Researcher: The target is a bacterial plasmid stabilization system protein: MKYEFHPAALQEYAEAVEFFAQKDRHQDFIDIIESSIFRVISAPERWPVVQGEIRRYLTPKFSYAILYRVFSDRVVIAAVMSCRRDPNYWQDRLES

The starting antibody Fv, numbered sequentially along each chain, is: VH: QITLKESGPTLVKPTQTLTLTCTVSGFSLTDYEVHWIRQPPGKALEWLGVINEKGKTTYNAAFMSRLTITKDNSKNQVVLTMNNMDPVDTATYYCARIDVYDADDEYWGQGTLVTVSS VL: DIQMTQSPSSLSASVGDRVTITCKASQDIGVVLAWYQQKPGKAPKLLIYDADTRATGVPDRFSGSGYGTDFTFTISSLQPEDIATYFCQQSLNPPWTFGQGTKLEIK

This is the structural model for those sequences.
């Protein structure tokens, strides 16, 4: 299944990569996020719904979550979220 | 250097309103979240809530009826207000910046003990 | 709310001993678990995050493991300066919740 990022999710992903680059951990972080997205699009309805139509995939490292919504033809990544932040900051993103 | 410091009264009478101020330095409140956590003497830490960089709050449901967190970005201050204090609210109160991206950048204030007693 | 249950509640050990503390979450939290050290009158200090990753400057004798609901914290060789209370914390779902703590003493 194909996928796309909500613009705010792409921006926060890029910002996290820049942060981890300063710690020389960015390649490991990118590998984890990209493999997590692959698992999501391979079985989009496998992971739990956490709010409305939004599902959450927990990454195996970094304590991140991929928040996403499944449409008929694609997956939209709503957030690349650190689990240590305010869990509600992304909720307005998919009101389109 | 990144610092957080809690200030306010150390003694409050039952039914009164507690107001604590967290003054931050070394970072901007427009870029980071600030959490409030308390610890009753000899007991586990209790998370009270968070105010994010855009000023949106999330509260622990156990306290939300009497808890308000606000901030003033220009003054580098985050304010906790808790109504109707009770002796069980006696605790050390902390503010903390917990990194959005990585836990290694976690900063806590020194804490302030607030005693609720007649 | 996700409850965090630690065992034991207190522990007495000798310098050089291997110390093990466990933490159980009431539901699956993946690896979203931290371990803190707290000394009297001080703010908590982060030791381990992501269940198994040492925070910067934390000695190698401190380690963590686990996934899902069952987590373990280990001090491989206890030192005198390790006298403290230790507790786990989950941050997967608010409210963020902490274990009740394990008081570690040197006998």
């Amino acid at each position: 299944m194909k996928y796309e990022f909500h613009p705010a999710a792409l921006q926060e992903y890029a910002e996290a990569v820049e942060f981890f680059a300063q710690k020389d951990r960015h390649q490991d972080f990118i590998d984890i996020i990209e493999s997590s997205i692959f698992r999501v699009i391979s079985a989009p309805e496998r992971w739990p719904v956490v709010q409305g139509e939004i599902r959450r995939y927990l990454t195996p490292k970094f304590s991140y979550a991929i928040l996403y919504r499944v449409f008929s033809d694609r997956v939209v990544i709503a957030a690349v979220m650190s689990c240590r932040r305010d869990p509600n900051y992304w909720q307005d993103r998919l009101e389109s | 250097q990144i610092t957080l410091k809690e200030s306010g009264p150390t003694l409050v009478k039952p039914t009164q309103t507690l107001t604590l101020t967290c003054t931050v330095s070394g970072f901007s409140l427009t870029d980071y979240e600030v959490h409030w956590i308390r610890q009753p003497p000899g007991k586990a830490l209790e998370w009270l809530g968070v105010i994010n960089e855009k000023g949106k709050t999330t509260y622990n449901a156990a306290f939300m009826s009497r808890l308000t967190i606000t901030k003033d970005n220009s003054k580098n201050q985050v304010v906790l207000t808790m109504n109707n204090m009770d002796p069980v609210d006696t605790a050390t109160y902390y503010c903390a910046r917990i990194d959005v991206y990585d836990a290694d950048d976690e900063y806590w204030g020194q804490g302030t003990l607030v005693t609720v007693s007649s | 709310d996700i409850q965090m249950t630690q065992s034991p509640s207190s522990l007495s050990a000798s310098v050089g001993d291997r110390v093990t503390i466990t933490c159980k979450a009431s539901q699956d939290i993946g690896v979203v678990l931290a371990w803190y050290q707290q000394k009297p009158g001080k703010a908590p200090k982060l030791l381990i995050y992501d269940a198994d990753t040492r925070a910067t400057g934390v000695p190698d004798r401190f380690s963590g493991s686990g996934y899902g609901t069952d987590f373990t914290f280990t001090i491989s060789s206890l030192q005198p300066e390790d006298i403290a209370t230790y507790f786990c914390q989950q941050s997967l779902n608010p409210p963020w919740t902490f274990g009740q703590g394990t008081k570690l003493e040197i006998k």

Modeller: Every structure and binding outcome here is a prediction, not a measurement.

Researcher: The first candidate combines light Asp50Asn and Pro94Glu. The aspartate hydrogen-bonds to target Phe62 and Ser63, and the proline rests against target Pro87. What happens?

Modeller: The pair is predicted to weaken binding greatly. No reliable pose emerges, and neither replacement can be singled out.

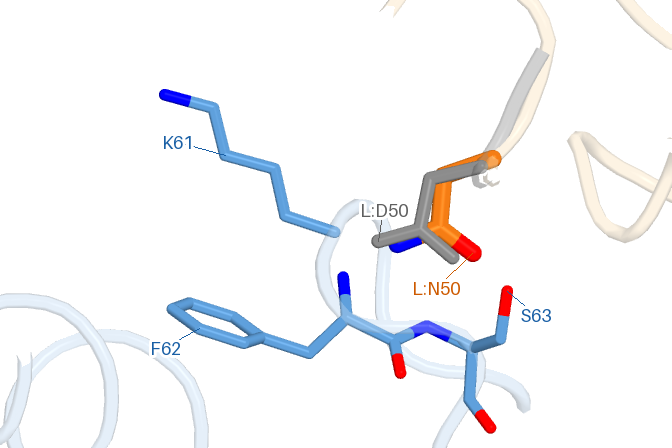
Light Asp50Asn, overlaid on the earlier pose, with the old side chain gray, the new orange, and target Lys61, Phe62 and Ser63 blue. Only one of the repeated predictions is pictured each time, with dashes for its possible hydrogen bonds; a bond that most other predictions lack is treated as absent in the text.

Researcher: What about heavy Val100Ser with light Trp96Met? The valine contacts target Ser82 and Arg85, the tryptophan target Arg84.

Modeller: Binding is predicted to weaken sharply, again without a trustworthy pose. Lost packing against the arginines may contribute.

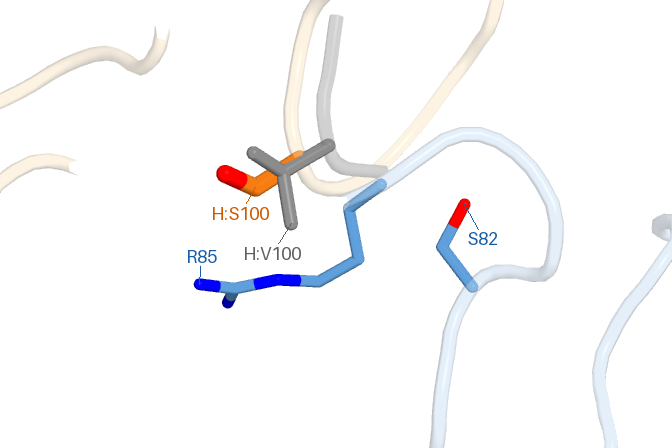
Heavy Val100Ser beside target Ser82 and Arg85.

Researcher: And heavy Ala103Asp alone, where the alanine lies against target Arg84?

Modeller: It is predicted to weaken binding severely. The pose is uncertain, but a larger, charged group may fit poorly in this already acidic loop, despite the nearby arginine.

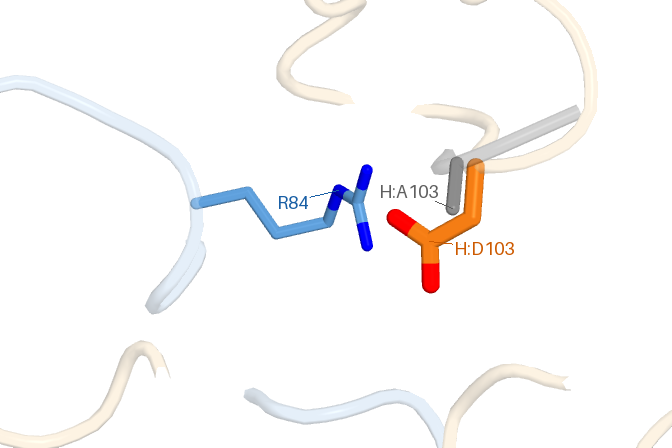
Heavy Ala103Asp beside target Arg84.

Researcher: Next come heavy Val100Ile and light Trp96Gln, at the positions touching target Ser82, Arg85 and Arg84.

Modeller: Predicted binding hardly changes, so the start remains the working design. Isoleucine keeps the packing on target Arg85 but loses the backbone bond to Ser82, while glutamine only grazes Arg84.

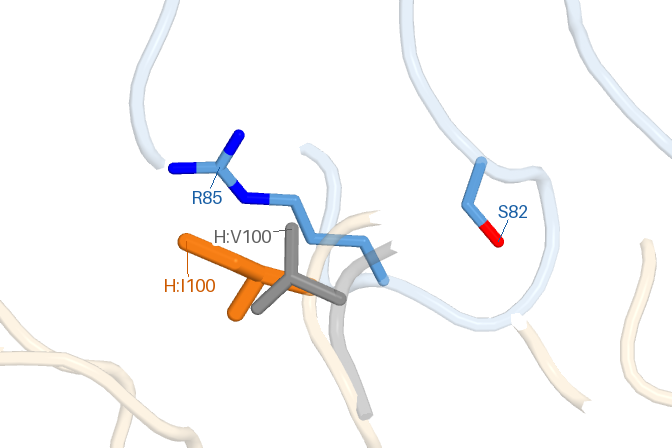
Heavy Val100Ile with target Ser82 and Arg85.

Researcher: How does heavy Asp102Gly fare? The aspartate touches target Phe19 and Phe20 and forms salt bridges with Lys23 and Arg25.

Modeller: It is predicted to strengthen binding and joins the working design. The glycine backbone bonds to target Ser82, heavy Tyr101 gains a backbone bond to target Tyr64, and heavy Ala103 shifts its packing from target Arg84 to Phe19. Glycine's small size and flexibility probably let the loop settle, outweighing the lost salt bridges.

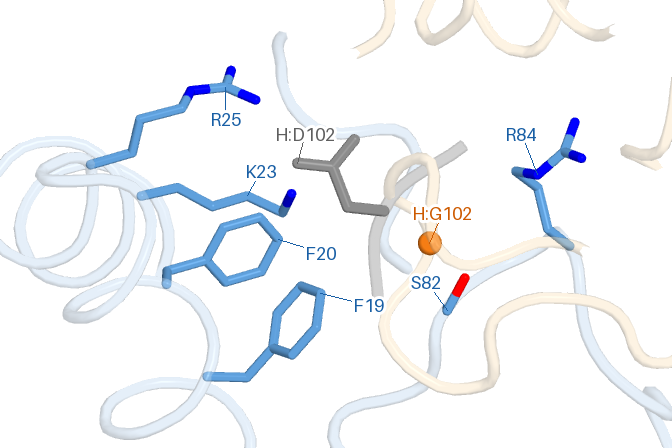
Heavy Asp102Gly among target Phe19, Phe20, Lys23, Arg25 and Ser82.

Researcher: Now light Thr53Tyr and Trp96Arg. The threonine just brushes target Arg25, and the tryptophan lies against target Arg84 and Arg85.

Modeller: Together they are predicted to strengthen binding, and both are kept. Tyrosine packs against and hydrogen-bonds to target Arg25, while the new arginine bonds to the backbone of target Arg84. Either the tyrosine's reach or that backbone bond could explain the gain.

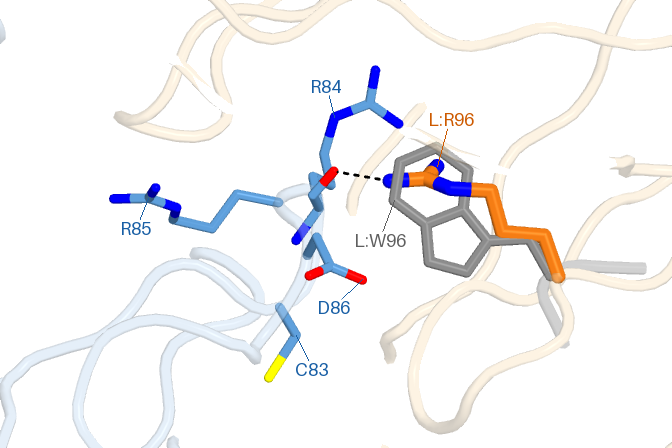
Light Trp96Arg near target Cys83, Arg84, Arg85 and Asp86.

Researcher: What of heavy Val100Ile with light Val31Ser? The heavy valine touches target Arg85, and the light one bonds through its backbone to target Ser63.

Modeller: Binding is predicted to strengthen, so both enter the working design. Those contacts persist, while light Asp50 gains bonds to the backbone of target Phe62 and Ser63, and heavy Lys56 packs against target Asn88. The benefit may come from neighbours settling.

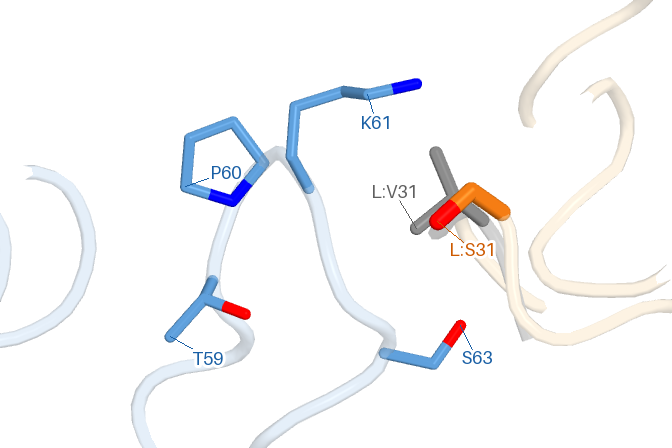
Light Val31Ser near target Thr59, Pro60, Lys61 and Ser63.

Researcher: Consider heavy Val50Ala and Gly102Arg. The valine meets target Asp86, and the glycine bonds to target Ser82.

Modeller: This candidate is predicted to weaken binding greatly. Alanine still reaches target Asp86. Arginine gives up the Ser82 bond and lies on target Phe19, which heavy Ala103 and Asp105 no longer touch, suggesting that its bulk disrupts the loop.

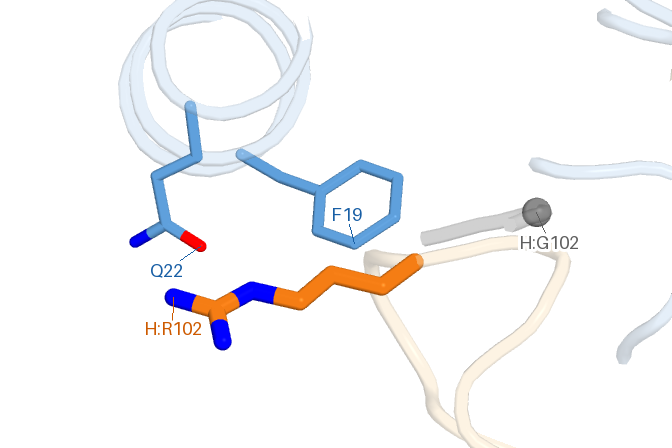
Heavy Gly102Arg near target Phe19 and Gln22, with the earlier binder overlaid on the new pose.

Researcher: And light Val32Asn with Tyr53Asp? The valine sits against target Leu58, Ser63 and Cys83, the tyrosine against target Arg25.

Modeller: They are predicted to weaken binding. Asparagine bonds to target Ser63 but leaves Leu58 and Cys83, and aspartate forms salt bridges with target Arg25 and Lys61. These polar gains apparently cannot repay the lost packing and the salt bridges lost elsewhere.

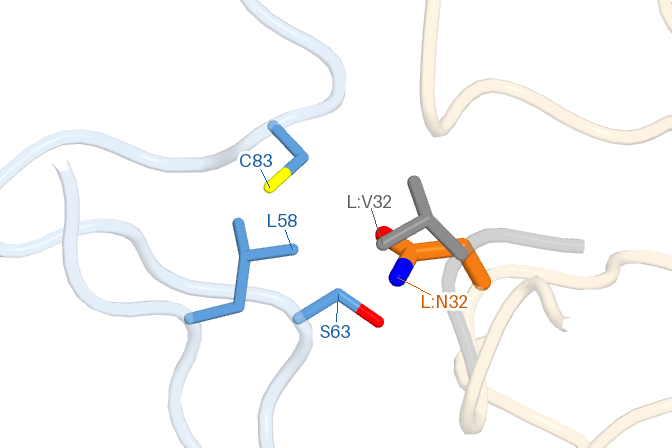
Light Val32Asn with target Leu58, Ser63 and Cys83.

Researcher: Next are heavy Tyr101Phe and light Asn93Asp. The tyrosine ring covers target Glu15, Ala16 and Phe19, and the asparagine hydrogen-bonds to target Arg56.

Modeller: Predicted binding stays level, and neither is kept. Phenylalanine preserves the contacts, so the hydroxyl seems dispensable. Aspartate makes a salt bridge with target Arg56, perhaps offset by light Leu92 losing its backbone bond there.

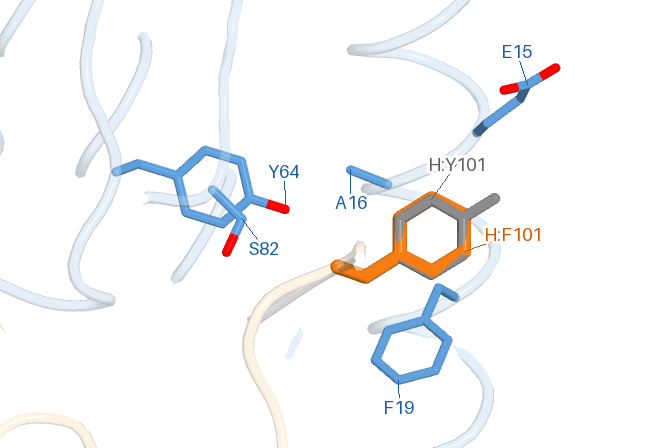
Heavy Tyr101Phe with target Glu15, Ala16, Phe19 and Tyr64.

Researcher: What about heavy Glu33Arg with Gly102Asp? The glutamate forms a salt bridge with target Arg85 and bonds to the Asp86 backbone, while the glycine holds target Ser82.

Modeller: Binding is predicted to weaken markedly, and the pose shifts. Arginine finds no stable partner, and aspartate trades target Ser82 for Phe19 and Lys23. Repulsion from target Arg85 plausibly adds to the cost of losing glycine.

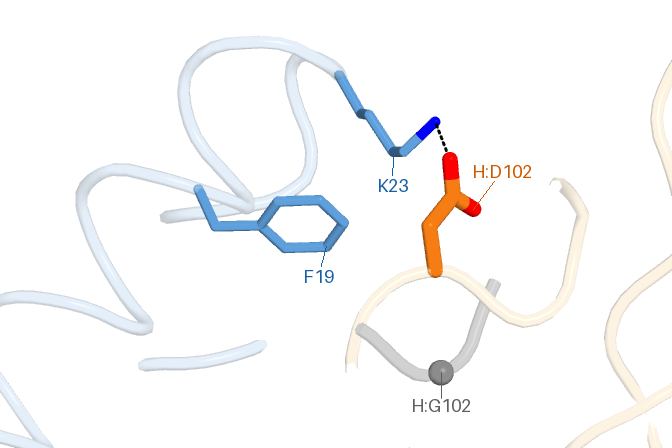
Heavy Gly102Asp near target Phe19 and Lys23, with the earlier binder overlaid on the new pose.

Researcher: How about light Tyr53Ile and Leu92Phe? The tyrosine engages target Arg25, the leucine target Arg56 and Leu58.

Modeller: These replacements are predicted to weaken binding. Phenylalanine keeps leucine's contacts, whereas isoleucine touches target Arg25 without hydrogen-bonding. That missing bond may matter, as may heavy Asp105 losing target Phe19 and Lys23.

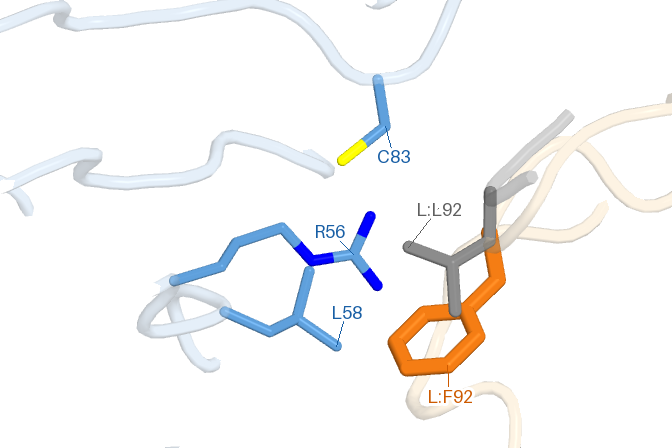
Light Leu92Phe beside target Arg56, Leu58 and Cys83.

Researcher: And heavy Tyr101Ile with light Leu92Val? The tyrosine lies on the target helix at Glu15, Ala16 and Phe19, the leucine on target Arg56 and Leu58.

Modeller: Little change in binding is predicted, and the working design stands. Isoleucine covers the same helical patch, so a ring appears unnecessary. Valine retains target Leu58 and the backbone bond to Arg56, though not the packing on it.

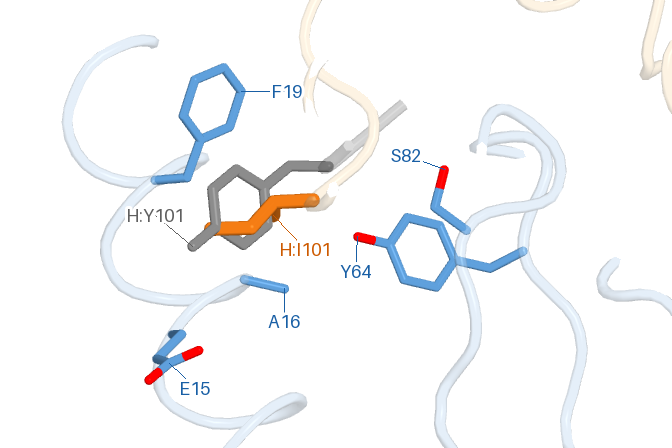
Heavy Tyr101Ile with target Glu15, Ala16, Phe19 and Tyr64.

Researcher: Take heavy Gly102Asp with light Tyr53Lys, where the old residues bond to target Ser82 and Arg25 respectively.

Modeller: That is predicted to weaken binding substantially. Aspartate again exchanges target Ser82 for Phe19 and Lys23, and lysine makes no lasting contact. Probably the loop is disturbed and target Arg25 repels the lysine.

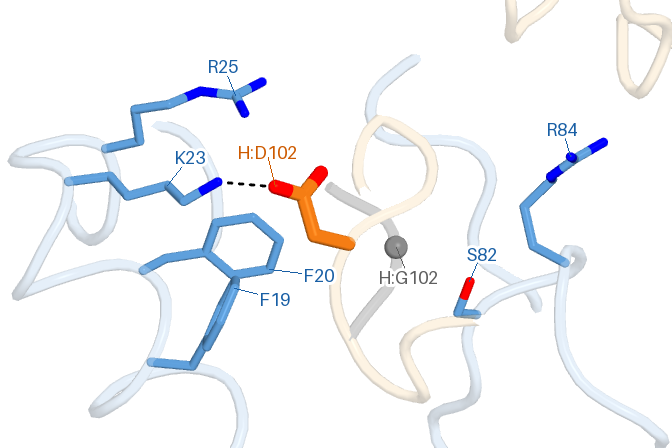
Heavy Gly102Asp among target Phe19, Lys23, Arg25 and Ser82.

Researcher: What does heavy Glu33Arg do alone, given the glutamate's contacts with target Arg85 and Asp86?

Modeller: By itself it is predicted to weaken binding greatly. No dependable pose remains, probably because a salt bridge gives way to two facing positive charges.

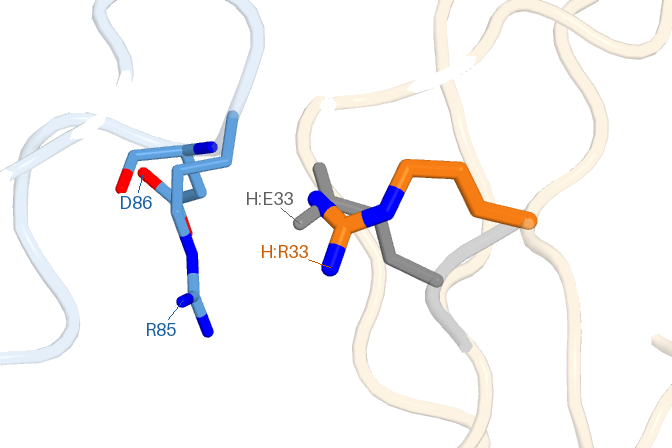
Heavy Glu33Arg beside target Arg85 and Asp86.

Researcher: Which design comes out best overall?

Modeller: The one carrying heavy Val100Ile and Asp102Gly with light Val31Ser, Thr53Tyr and Trp96Arg. It is predicted to bind far more strongly than the start, with a confidently modelled interface.

Its sequence is: VH: QITLKESGPTLVKPTQTLTLTCTVSGFSLTDYEVHWIRQPPGKALEWLGVINEKGKTTYNAAFMSRLTITKDNSKNQVVLTMNNMDPVDTATYYCARIDIYGADDEYWGQGTLVTVSS VL: DIQMTQSPSSLSASVGDRVTITCKASQDIGSVLAWYQQKPGKAPKLLIYDADYRATGVPDRFSGSGYGTDFTFTISSLQPEDIATYFCQQSLNPPRTFGQGTKLEIK

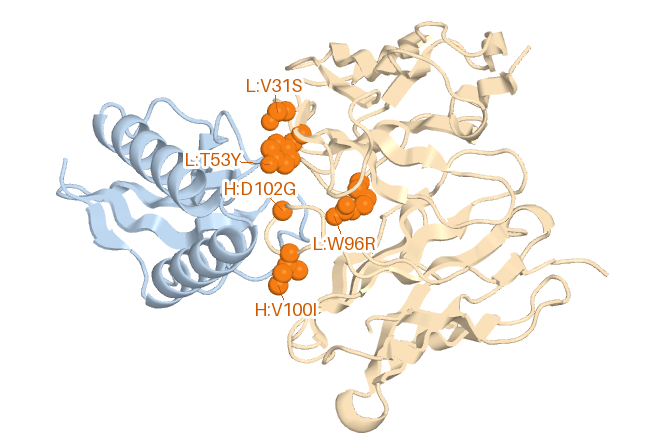
The final complex, with the target pale blue, the binder pale orange and the changed side chains as orange spheres.

Researcher: So what does this target want from a binder?

Modeller: The predictions favor acidic partners for its arginines: heavy Glu33 and Glu53 at target Arg85, and heavy Glu106 at target Arg84, although only Glu33 is probed directly. They also favor glycine at heavy 102, letting the backbone approach target Ser82, flanked by a small heavy Ala103 and hydrophobic packing from heavy 100 and 101. Tyrosine, phenylalanine and isoleucine all appear acceptable at heavy 101.

On the light chain, where the evidence comes from paired replacements, they favor Tyr53 for both packing and hydrogen bonding at target Arg25, nonpolar Val32 against target Leu58, Ser31 and Asp50 around target Ser63, and Arg96 at the backbone of target Arg84.

They argue against positive charge at heavy 33, aspartate or arginine at heavy 102, aspartate at heavy 103, and giving up close packing or backbone bonds merely to add a salt bridge.